Biochemist: The target is an Ecp2 effector domain-containing protein from Dothideomycetes: MAPKIFFYLFAAAGITTATAAAVPDAAPAPVPFTIPSDVEILDLRTEEDKKSGKAHKRTPGGVYVCKAIEFDAKQGCKLIVTSWGNPTSLIGTEYNNVISSAGADVGTNCQFFDAFSNGQCTGQGYLDINNPGLGDFRTVPWAGDKAVSWNDITTCIKCWY
The starting design is a 70-residue minibinder: MSEEEDLEAALRYFYNKLKDLTGDRIRTMFYKLRNGNYLIAEAERKDGKLYIRVYDSKEPDKEIERIIIR

The predicted pose of the binder on its target:
């Protein structure tokens, strides 16, 4: 049903929701992945949050990161915990520029960046890491140079929950 | 679920996550297909328009879908 509005918006309505009604309203939920219950935690929260005297709950608010693709833990995986919305540098951690797979906890949304400067996550775009996660960072071209993937370049993250 | 239904689910996911993007940074999202490939959405706001380009990870030069929101 594309009434009169569609006719005079035809240039703007090309592949939008009105004409892209081909997008079904009953899309299946993304397939979730499971973070191991015994996962090691890398606590990168702000000093204020750490000093609050309360241990941060691992969920929600964590992002599971692995050095190998497909969440293979043989090269190491950890749950990174950050403060809400805080630009969080990986520089100086064992996970700087080595992440090949990652997935956020249910209810957590993260942005992965290739640079950190002046207290901010920076660089050429960012990669969204949600639930379900991404099992192979090699499959996503980097916006700065499409011949380079997101594999092994994540330097800074921000997460919300 | 068929491959066509998998694609439609991915496109709806991308649209719902990206339709309100307000920054000028390139945002990259992915959706893992049942066949093990990824669909990748690259979204950028330029000149007041939101451009969303969707492609398969195995064929990054072959656009499957382009969504432009004014």
């Amino acid at each position: 049903m594309a009434p009169k509005i569609f006719f005079y918006l035809f240039a703007a309505a090309g592949i939008t929701t009105a004409t892209a009604a081909a997008v079904p309203d009953a899309a299946p939920a993304p397939v979730p992945f499971t973070i191991p219950s015994d996962v090691e935690i890398l606590d990168l929260r702000t000093e204020e949050d750490k000093k609050s005297g309360k241990a941060h709950k691992r969920t929600p608010g964590g992002v599971y990161v692995c050095k190998a693709i497909e969440f293979d833990a043989k090269q190491g995986c950890k749950l990174i915990v950050t403060s809400w919305g805080n630009p969080t540098s990986l520089i100086g951690t064992e996970y700087n520029n080595v992440i090949s797979s990652a997935g956020a906890d249910v209810g957590t949304n993260c942005q992965f960046f290739d640079a950190f400067s002046n207290g901010q996550c920076t660089g050429q775009g960012y990669l969204d890491i949600n639930n379900p996660g991404l099992g192979d960072f090699r499959t996503v071209p980097w916006a700065g140079d499409k011949a380079v993937s997101w594999n092994d370049i994540t330097t800074c993250i921000k997460c919300w929950y | 679920m068929s491959e066509e239904e998998d694609l439609e689910a991915a496109l709806r996911y991308f649209y719902n996550k990206l339709k309100d993007l307000t920054g000028d940074r390139i945002r990259t999202m992915f959706y893992k297909l049942r066949n093990g490939n990824y669909l990748i959405a690259e979204a950028e706001r330029k000149d007041g328009k939101l451009y969303i380009r969707v492609y398969d990870s195995k064929e990054p030069d072959k656009e499957i879908e382009r969504i432009i929101i004014r």
How does it sit?

Structural biologist: Its first strand pairs with the target strand around Tyr126 and Asp128, through backbone hydrogen bonds from binder Ile26 and Thr28. Its second and third strands cover target Leu134 and Thr139 to Pro141, while its helix touches the target's N-terminal region. All structures and binding effects here are computed rather than measured, and may be mistaken.

Biochemist: Categorise the first step's binder substitutions: p.Arg12Glu and p.Tyr15Leu in the helix, with p.Ile26Val and p.Phe30Tyr in the first strand.

Structural biologist: Predicted to be affinity-enhancing. The pose shifts, and Val26 adds backbone pairing with target Gln124. Tyr30 leaves target Leu127 but hydrogen-bonds to the Asn130 backbone. Glu12 gives up target Val23, and position 15 still has no steady contact. The new bonds may help, though no substitution is isolated. This becomes the parent, the design that further steps build on.

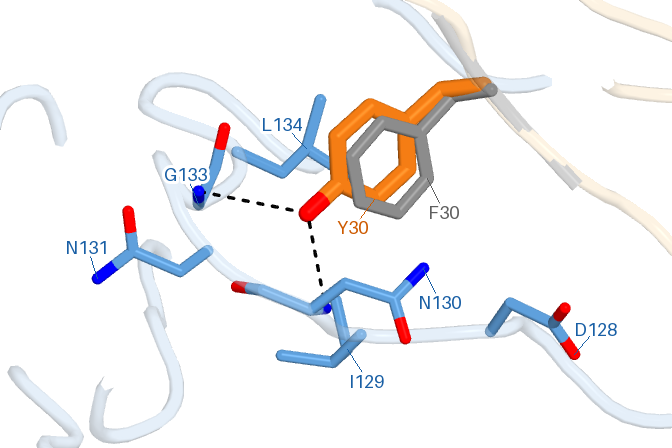
Binder p.Phe30Tyr beside target Asp128 to Asn131, Gly133 and Leu134, with the old side chain gray, the new orange and target residues blue. In every panel, a dashed line is a polar contact in that particular model; the discussion ignores those that don't recur across predictions.

Biochemist: Judge p.Leu18Met in the helix with p.Arg25Lys in the following loop: does binding drop?

Structural biologist: No, predicted binding climbs sharply. Position 18 has no steady contact before or after. In a shifted pose, Lys25 lies against target Phe113, Thr122 and Gln124 to Tyr126, as arginine did, but lacks its hydrogen bond to Gly123. These contacts don't explain the gain. Both substitutions join the parent.

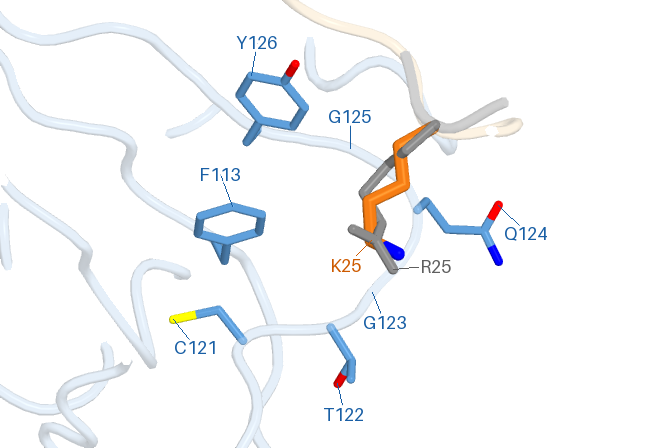
Binder p.Arg25Lys with target Phe113 and Cys121 to Tyr126.

Biochemist: Would p.Ile40Trp, in the second strand, be an affinity-maturing change?

Structural biologist: No, it erodes predicted affinity. Tryptophan keeps isoleucine's contact with target Val140 and reaches Pro141, while binder Tyr55 leaves Pro141 and hydrogen-bonds to target Lys146. The bulky ring may force a less favorable fit, so Ile40 stays.

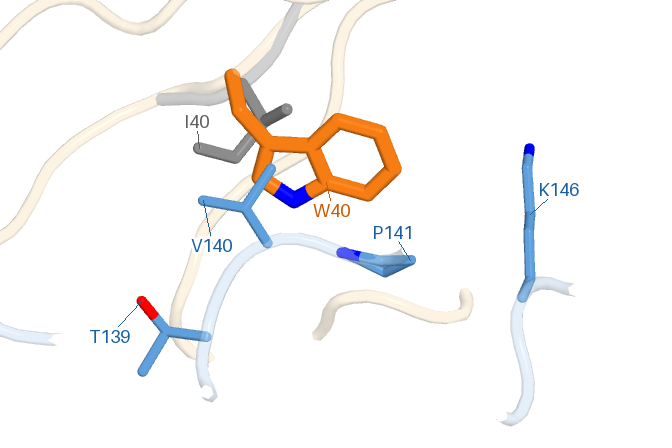
Binder p.Ile40Trp with target Thr139, Val140, Pro141 and Lys146.

Biochemist: Are the loop substitutions p.Leu21Val and p.Arg34Tyr likely to gain or lose affinity?

Structural biologist: Likely to lose a great deal, and no reliable pose emerges. Binder Leu21 and Arg34 only graze target Tyr126 and Ala29, respectively, so lost contacts hardly account for it.

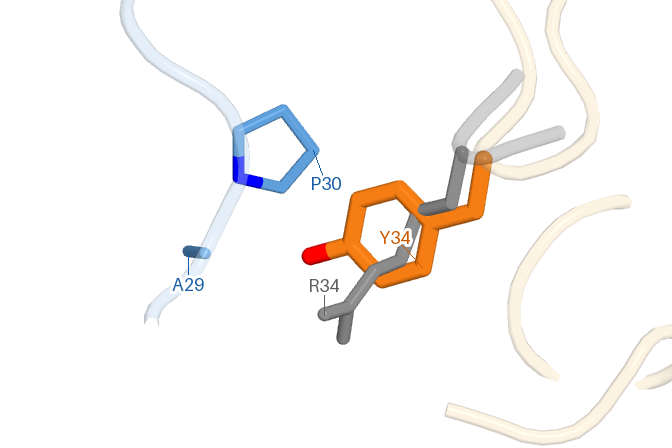
Binder p.Arg34Tyr with target Ala29 and Pro30.

Biochemist: How would you categorise p.Tyr30Asn with third-strand p.Tyr55Gln?

Structural biologist: Strongly affinity-reducing in the prediction, with the placement uncertain. In the parent, Tyr30 rests on target Ile129, Gly133 and Leu134 and bonds to the Asn130 and Pro132 backbone, while Tyr55 covers target Pro141. Smaller amides would supply less nonpolar surface at either site.

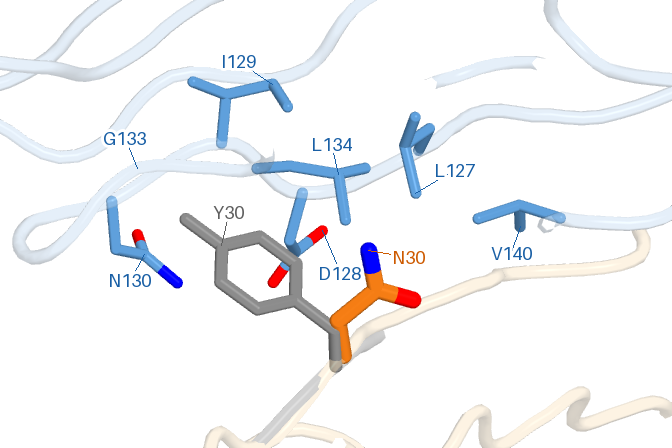
Binder p.Tyr30Asn with target Leu127 to Asn130, Gly133, Leu134 and Val140.

Biochemist: Does binding drop with p.Glu42Leu, in the second strand?

Structural biologist: No, modelled binding climbs. The parent's Glu42 merely brushes target Pro141, and leucine lightly touches Pro141, Ala143 and Gly144, a patch that may prefer a nonpolar neighbor. The shifted pose also moves binder Arg53 away from the like charge of target Lys146, though binder Tyr55 loses Pro141. This is the new parent.

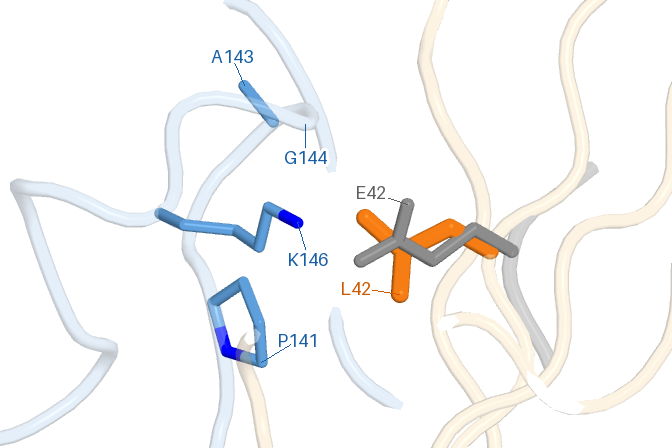
Binder p.Glu42Leu with target Pro141, Ala143, Gly144 and Lys146.

Biochemist: Would p.Val26Thr, p.Tyr30Ser, second-strand p.Tyr38Arg and the loop substitution p.Asp61Phe together mature affinity?

Structural biologist: No, predicted affinity erodes badly, leaving no dependable pose. Binder Tyr30 and Tyr38 both contact target Leu134 and hydrogen-bond to its loop's backbone, so replacing both rings may be costly. The changes at strand-pairing Val26 and peripheral Asp61 could also contribute.

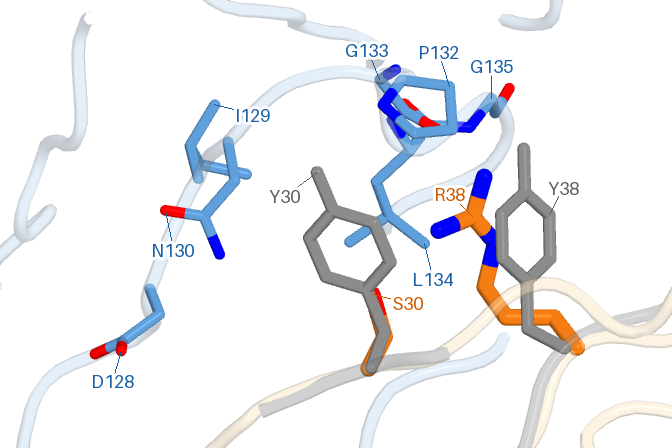
Binder p.Tyr30Ser and p.Tyr38Arg with target Asp128 to Asn130 and Pro132 to Gly135.

Biochemist: Assess p.Tyr13Ser in the helix, with p.Val26Leu, p.Thr28Lys and p.Arg34Val.

Structural biologist: A large loss of affinity is likely, and the docking is unresolved. The parent's Tyr13 hydrogen-bonds to target Asn130, which serine may not reach. Its Thr28 sits against target Leu127, an awkward place for a charge. Val26 pairs with the target and Arg34 has no steady contact, but the effects can't be separated.

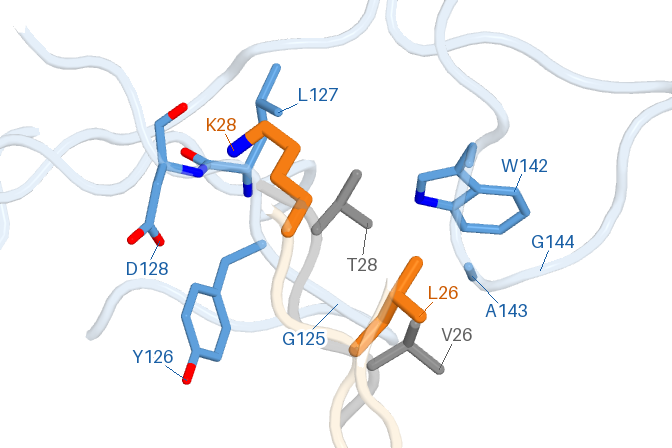
Binder p.Thr28Lys and p.Val26Leu with target Gly125 to Asp128 and Trp142 to Gly144.

Biochemist: Which category fits p.Thr28Tyr with p.Tyr30Met?

Structural biologist: Heavily affinity-reducing, by prediction, with no trustworthy pose. A ring replacing the compact Thr28 might crowd the pairing with target Tyr126 and Asp128, and methionine lacks the hydroxyl that Tyr30 offers the target's loop.

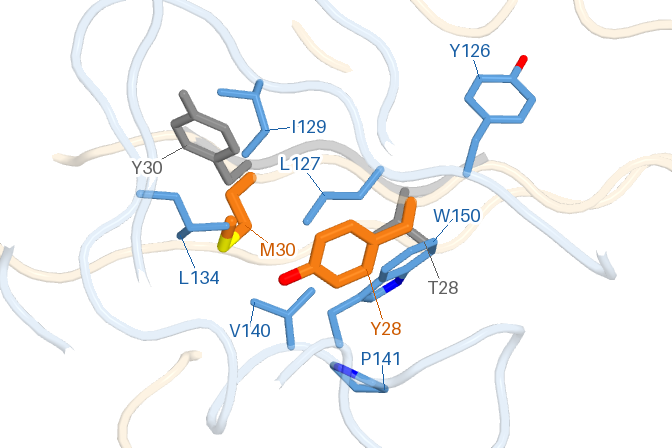
Binder p.Tyr30Met and p.Thr28Tyr with target Tyr126, Leu127, Ile129, Leu134, Val140, Pro141 and Trp150.

Biochemist: Judge first-strand p.Arg27Tyr with p.Tyr38His: does binding fall?

Structural biologist: Yes, computed binding falls steeply. Tyr27 still lies against target Tyr126, but trades the salt bridge with Asp128 for packing and a hydrogen bond. His38 keeps target Leu134 and the bond to Gly133, but loses the bond to Gly135. These losses may outweigh the contacts that binder Tyr30 adds with target Asn130 as the pose shifts.

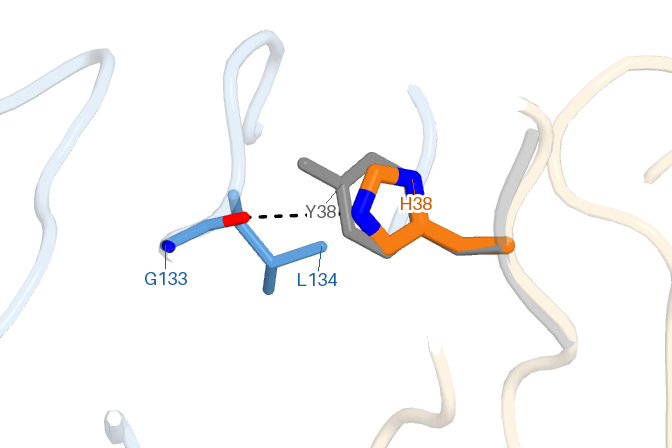
Binder p.Tyr38His with target Gly133 and Leu134.

Biochemist: Is p.Met29Pro with p.Tyr30Phe affinity-maturing?

Structural biologist: No, expected affinity is far lower, and the binder can't be placed with confidence. Its Met29 normally leans on target Asp128. Proline lacks a backbone NH and could distort the pairing strand, while phenylalanine removes Tyr30's hydroxyl.

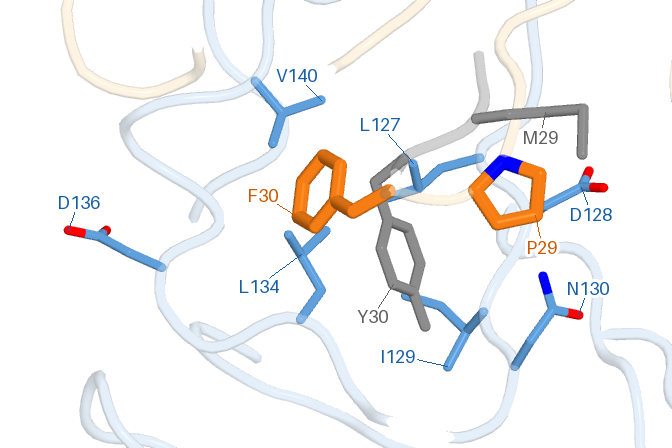
Binder p.Tyr30Phe and p.Met29Pro with target Leu127 to Asn130, Leu134, Asp136 and Val140.

Biochemist: Is p.Val26Leu alone likely to gain or lose affinity?

Structural biologist: Likely to lose it. Leucine keeps the pairing with target Gln124 and Tyr126 and the contact with Ala143, but the pose moves and binder Lys25 comes off target Phe113. The smaller, strand-favoring valine may fit better.

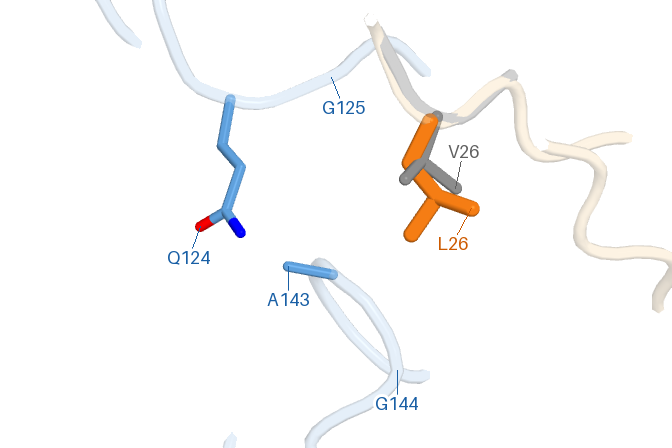
Binder p.Val26Leu with target Gln124, Gly125, Ala143 and Gly144.

Biochemist: Categorise p.Asp61Pro.

Structural biologist: Predicted to be severely affinity-reducing, without a credible pose. Binder Asp61 only skims target Lys146, which explains little. Proline might instead disturb the binder's own loop.

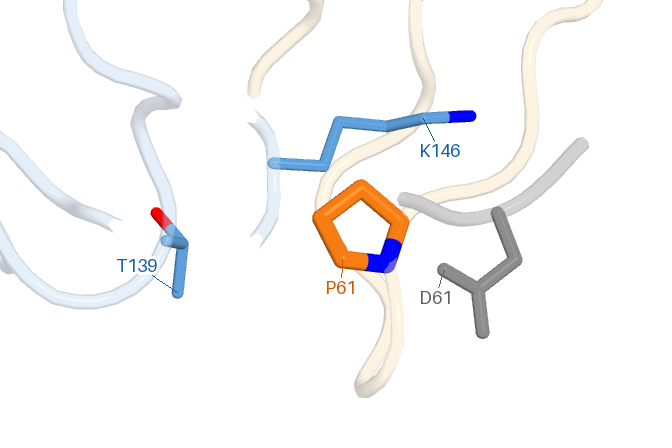
Binder p.Asp61Pro with target Thr139 and Lys146.

Biochemist: Does binding drop with p.Tyr30Arg?

Structural biologist: Yes, predicted binding plunges, and no clear pose remains. This step isolates position 30. A flexible, charged chain probably can't replace a ring that lies against target Ile129 and Leu134 while hydrogen-bonding to the nearby backbone.

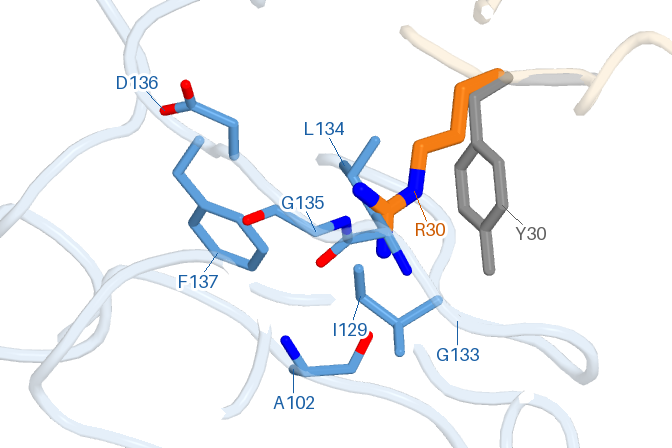
Binder p.Tyr30Arg with target Ala102, Ile129 and Gly133 to Phe137.

Biochemist: Would p.Tyr30Phe with p.Leu42Glu mature affinity?

Structural biologist: No, modelled affinity erodes greatly, and the placement is doubtful. Both restore starting residues, removing the hydroxyl beside target Asn130 and returning a charge near Pro141. Either could contribute.

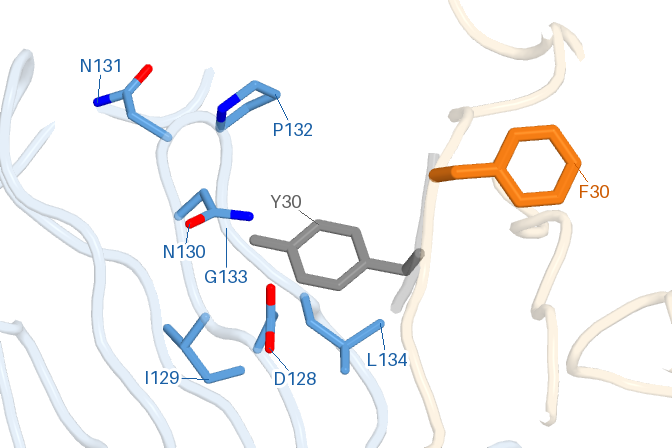
Binder p.Tyr30Phe with target Asp128 to Leu134.

Biochemist: Assess p.Lys25Arg, p.Val26Ile, p.Tyr30Phe and p.Leu42Glu together.

Structural biologist: Likely to lose much affinity. Arg25 matches lysine's contacts, but Ile26 loses the pairing with target Gln124. Phe30 makes no hydrogen bonds to the target's loop, and binder Tyr38 loses its own as the pose shifts. Glu42 forms a salt bridge with target Lys146, which apparently doesn't compensate.

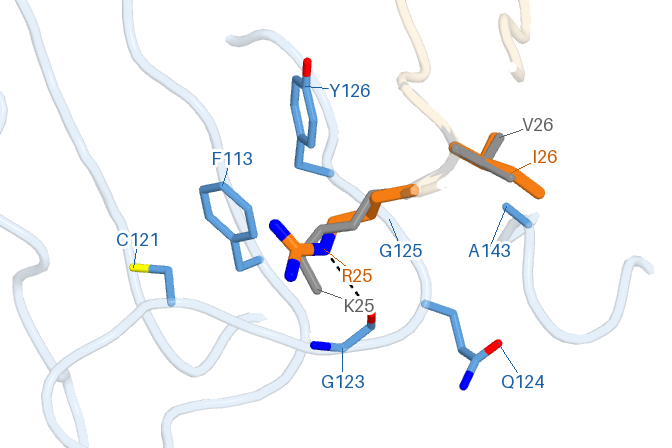
Binder p.Lys25Arg and p.Val26Ile with target Phe113, Cys121, Gly123 to Tyr126 and Ala143.

Biochemist: How do you categorise p.Lys25Arg, p.Val26Pro, p.Tyr30Ser and p.Leu42Glu?

Structural biologist: Strongly affinity-reducing, as computed, with no convincing pose. Proline removes a backbone NH where Val26 pairs with target Gln124 and Tyr126, and serine removes the ring beside target Leu134. Both are plausible causes, though the reversions at 25 and 42 may matter too.

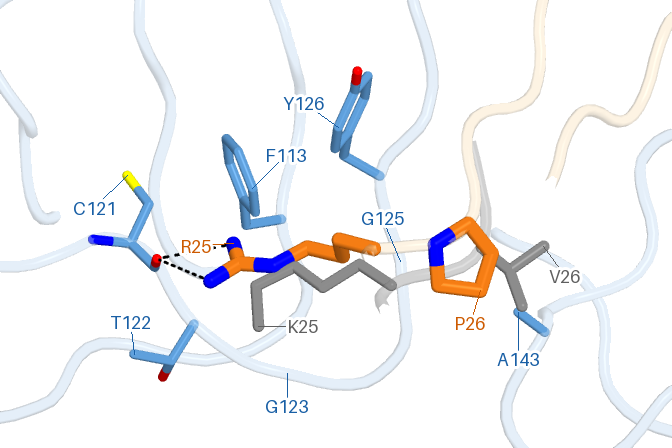
Binder p.Lys25Arg and p.Val26Pro with target Phe113, Cys121 to Gly123, Gly125, Tyr126 and Ala143.

Biochemist: Judge the loop substitution p.Asn35Leu: does binding drop?

Structural biologist: Yes, it is predicted to drop a long way, with the pose unsettled. Binder Asn35 has no steady target contact, so the interface offers no explanation. Asparagine often suits tight turns, and leucine may strain this one.

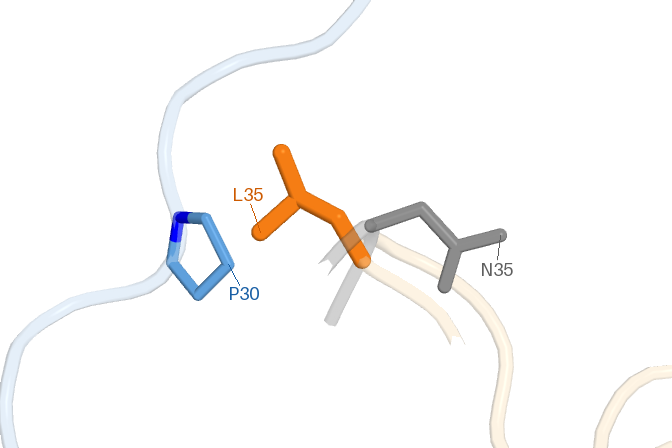
Binder p.Asn35Leu with target Pro30.

Biochemist: Which design is best overall?

Structural biologist: The parent from step six, predicted to bind far better than the start, with a confidently modelled interface. It carries p.Arg12Glu, p.Tyr15Leu, p.Leu18Met, p.Arg25Lys, p.Ile26Val, p.Phe30Tyr and p.Glu42Leu: MSEEEDLEAALEYFLNKMKDLTGDKVRTMYYKLRNGNYLIALAERKDGKLYIRVYDSKEPDKEIERIIIR

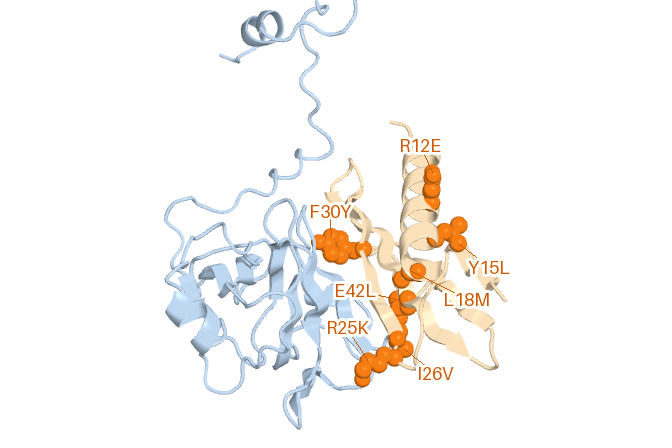
The final complex, with the target pale blue, the binder pale orange and side chains that differ from the start as orange spheres.

Biochemist: What does this target want from a binder?

Structural biologist: The predictions favor a strand that pairs with target Gln124, Tyr126 and Asp128, using compact, beta-branched residues such as binder Val26 and Thr28. Beside them, binder Lys25 lies against target Phe113, and Arg27 supplies a positive charge for target Asp128.

They also favor tyrosines at binder positions 30 and 38, which both cover target Leu134 and hydrogen-bond to its loop, with binder Tyr13 bonding to target Asn130. Medium-sized nonpolar residues suit binder positions 40 and 42, near target Val140 and Pro141.

They disfavor extra bulk at binder positions 26 and 40, and every variant that replaces Tyr30 or puts proline in the pairing strand fares much worse, though mostly alongside other substitutions. Even loop residues with little target contact, such as binder Asn35 and Asp61, appear risky to change.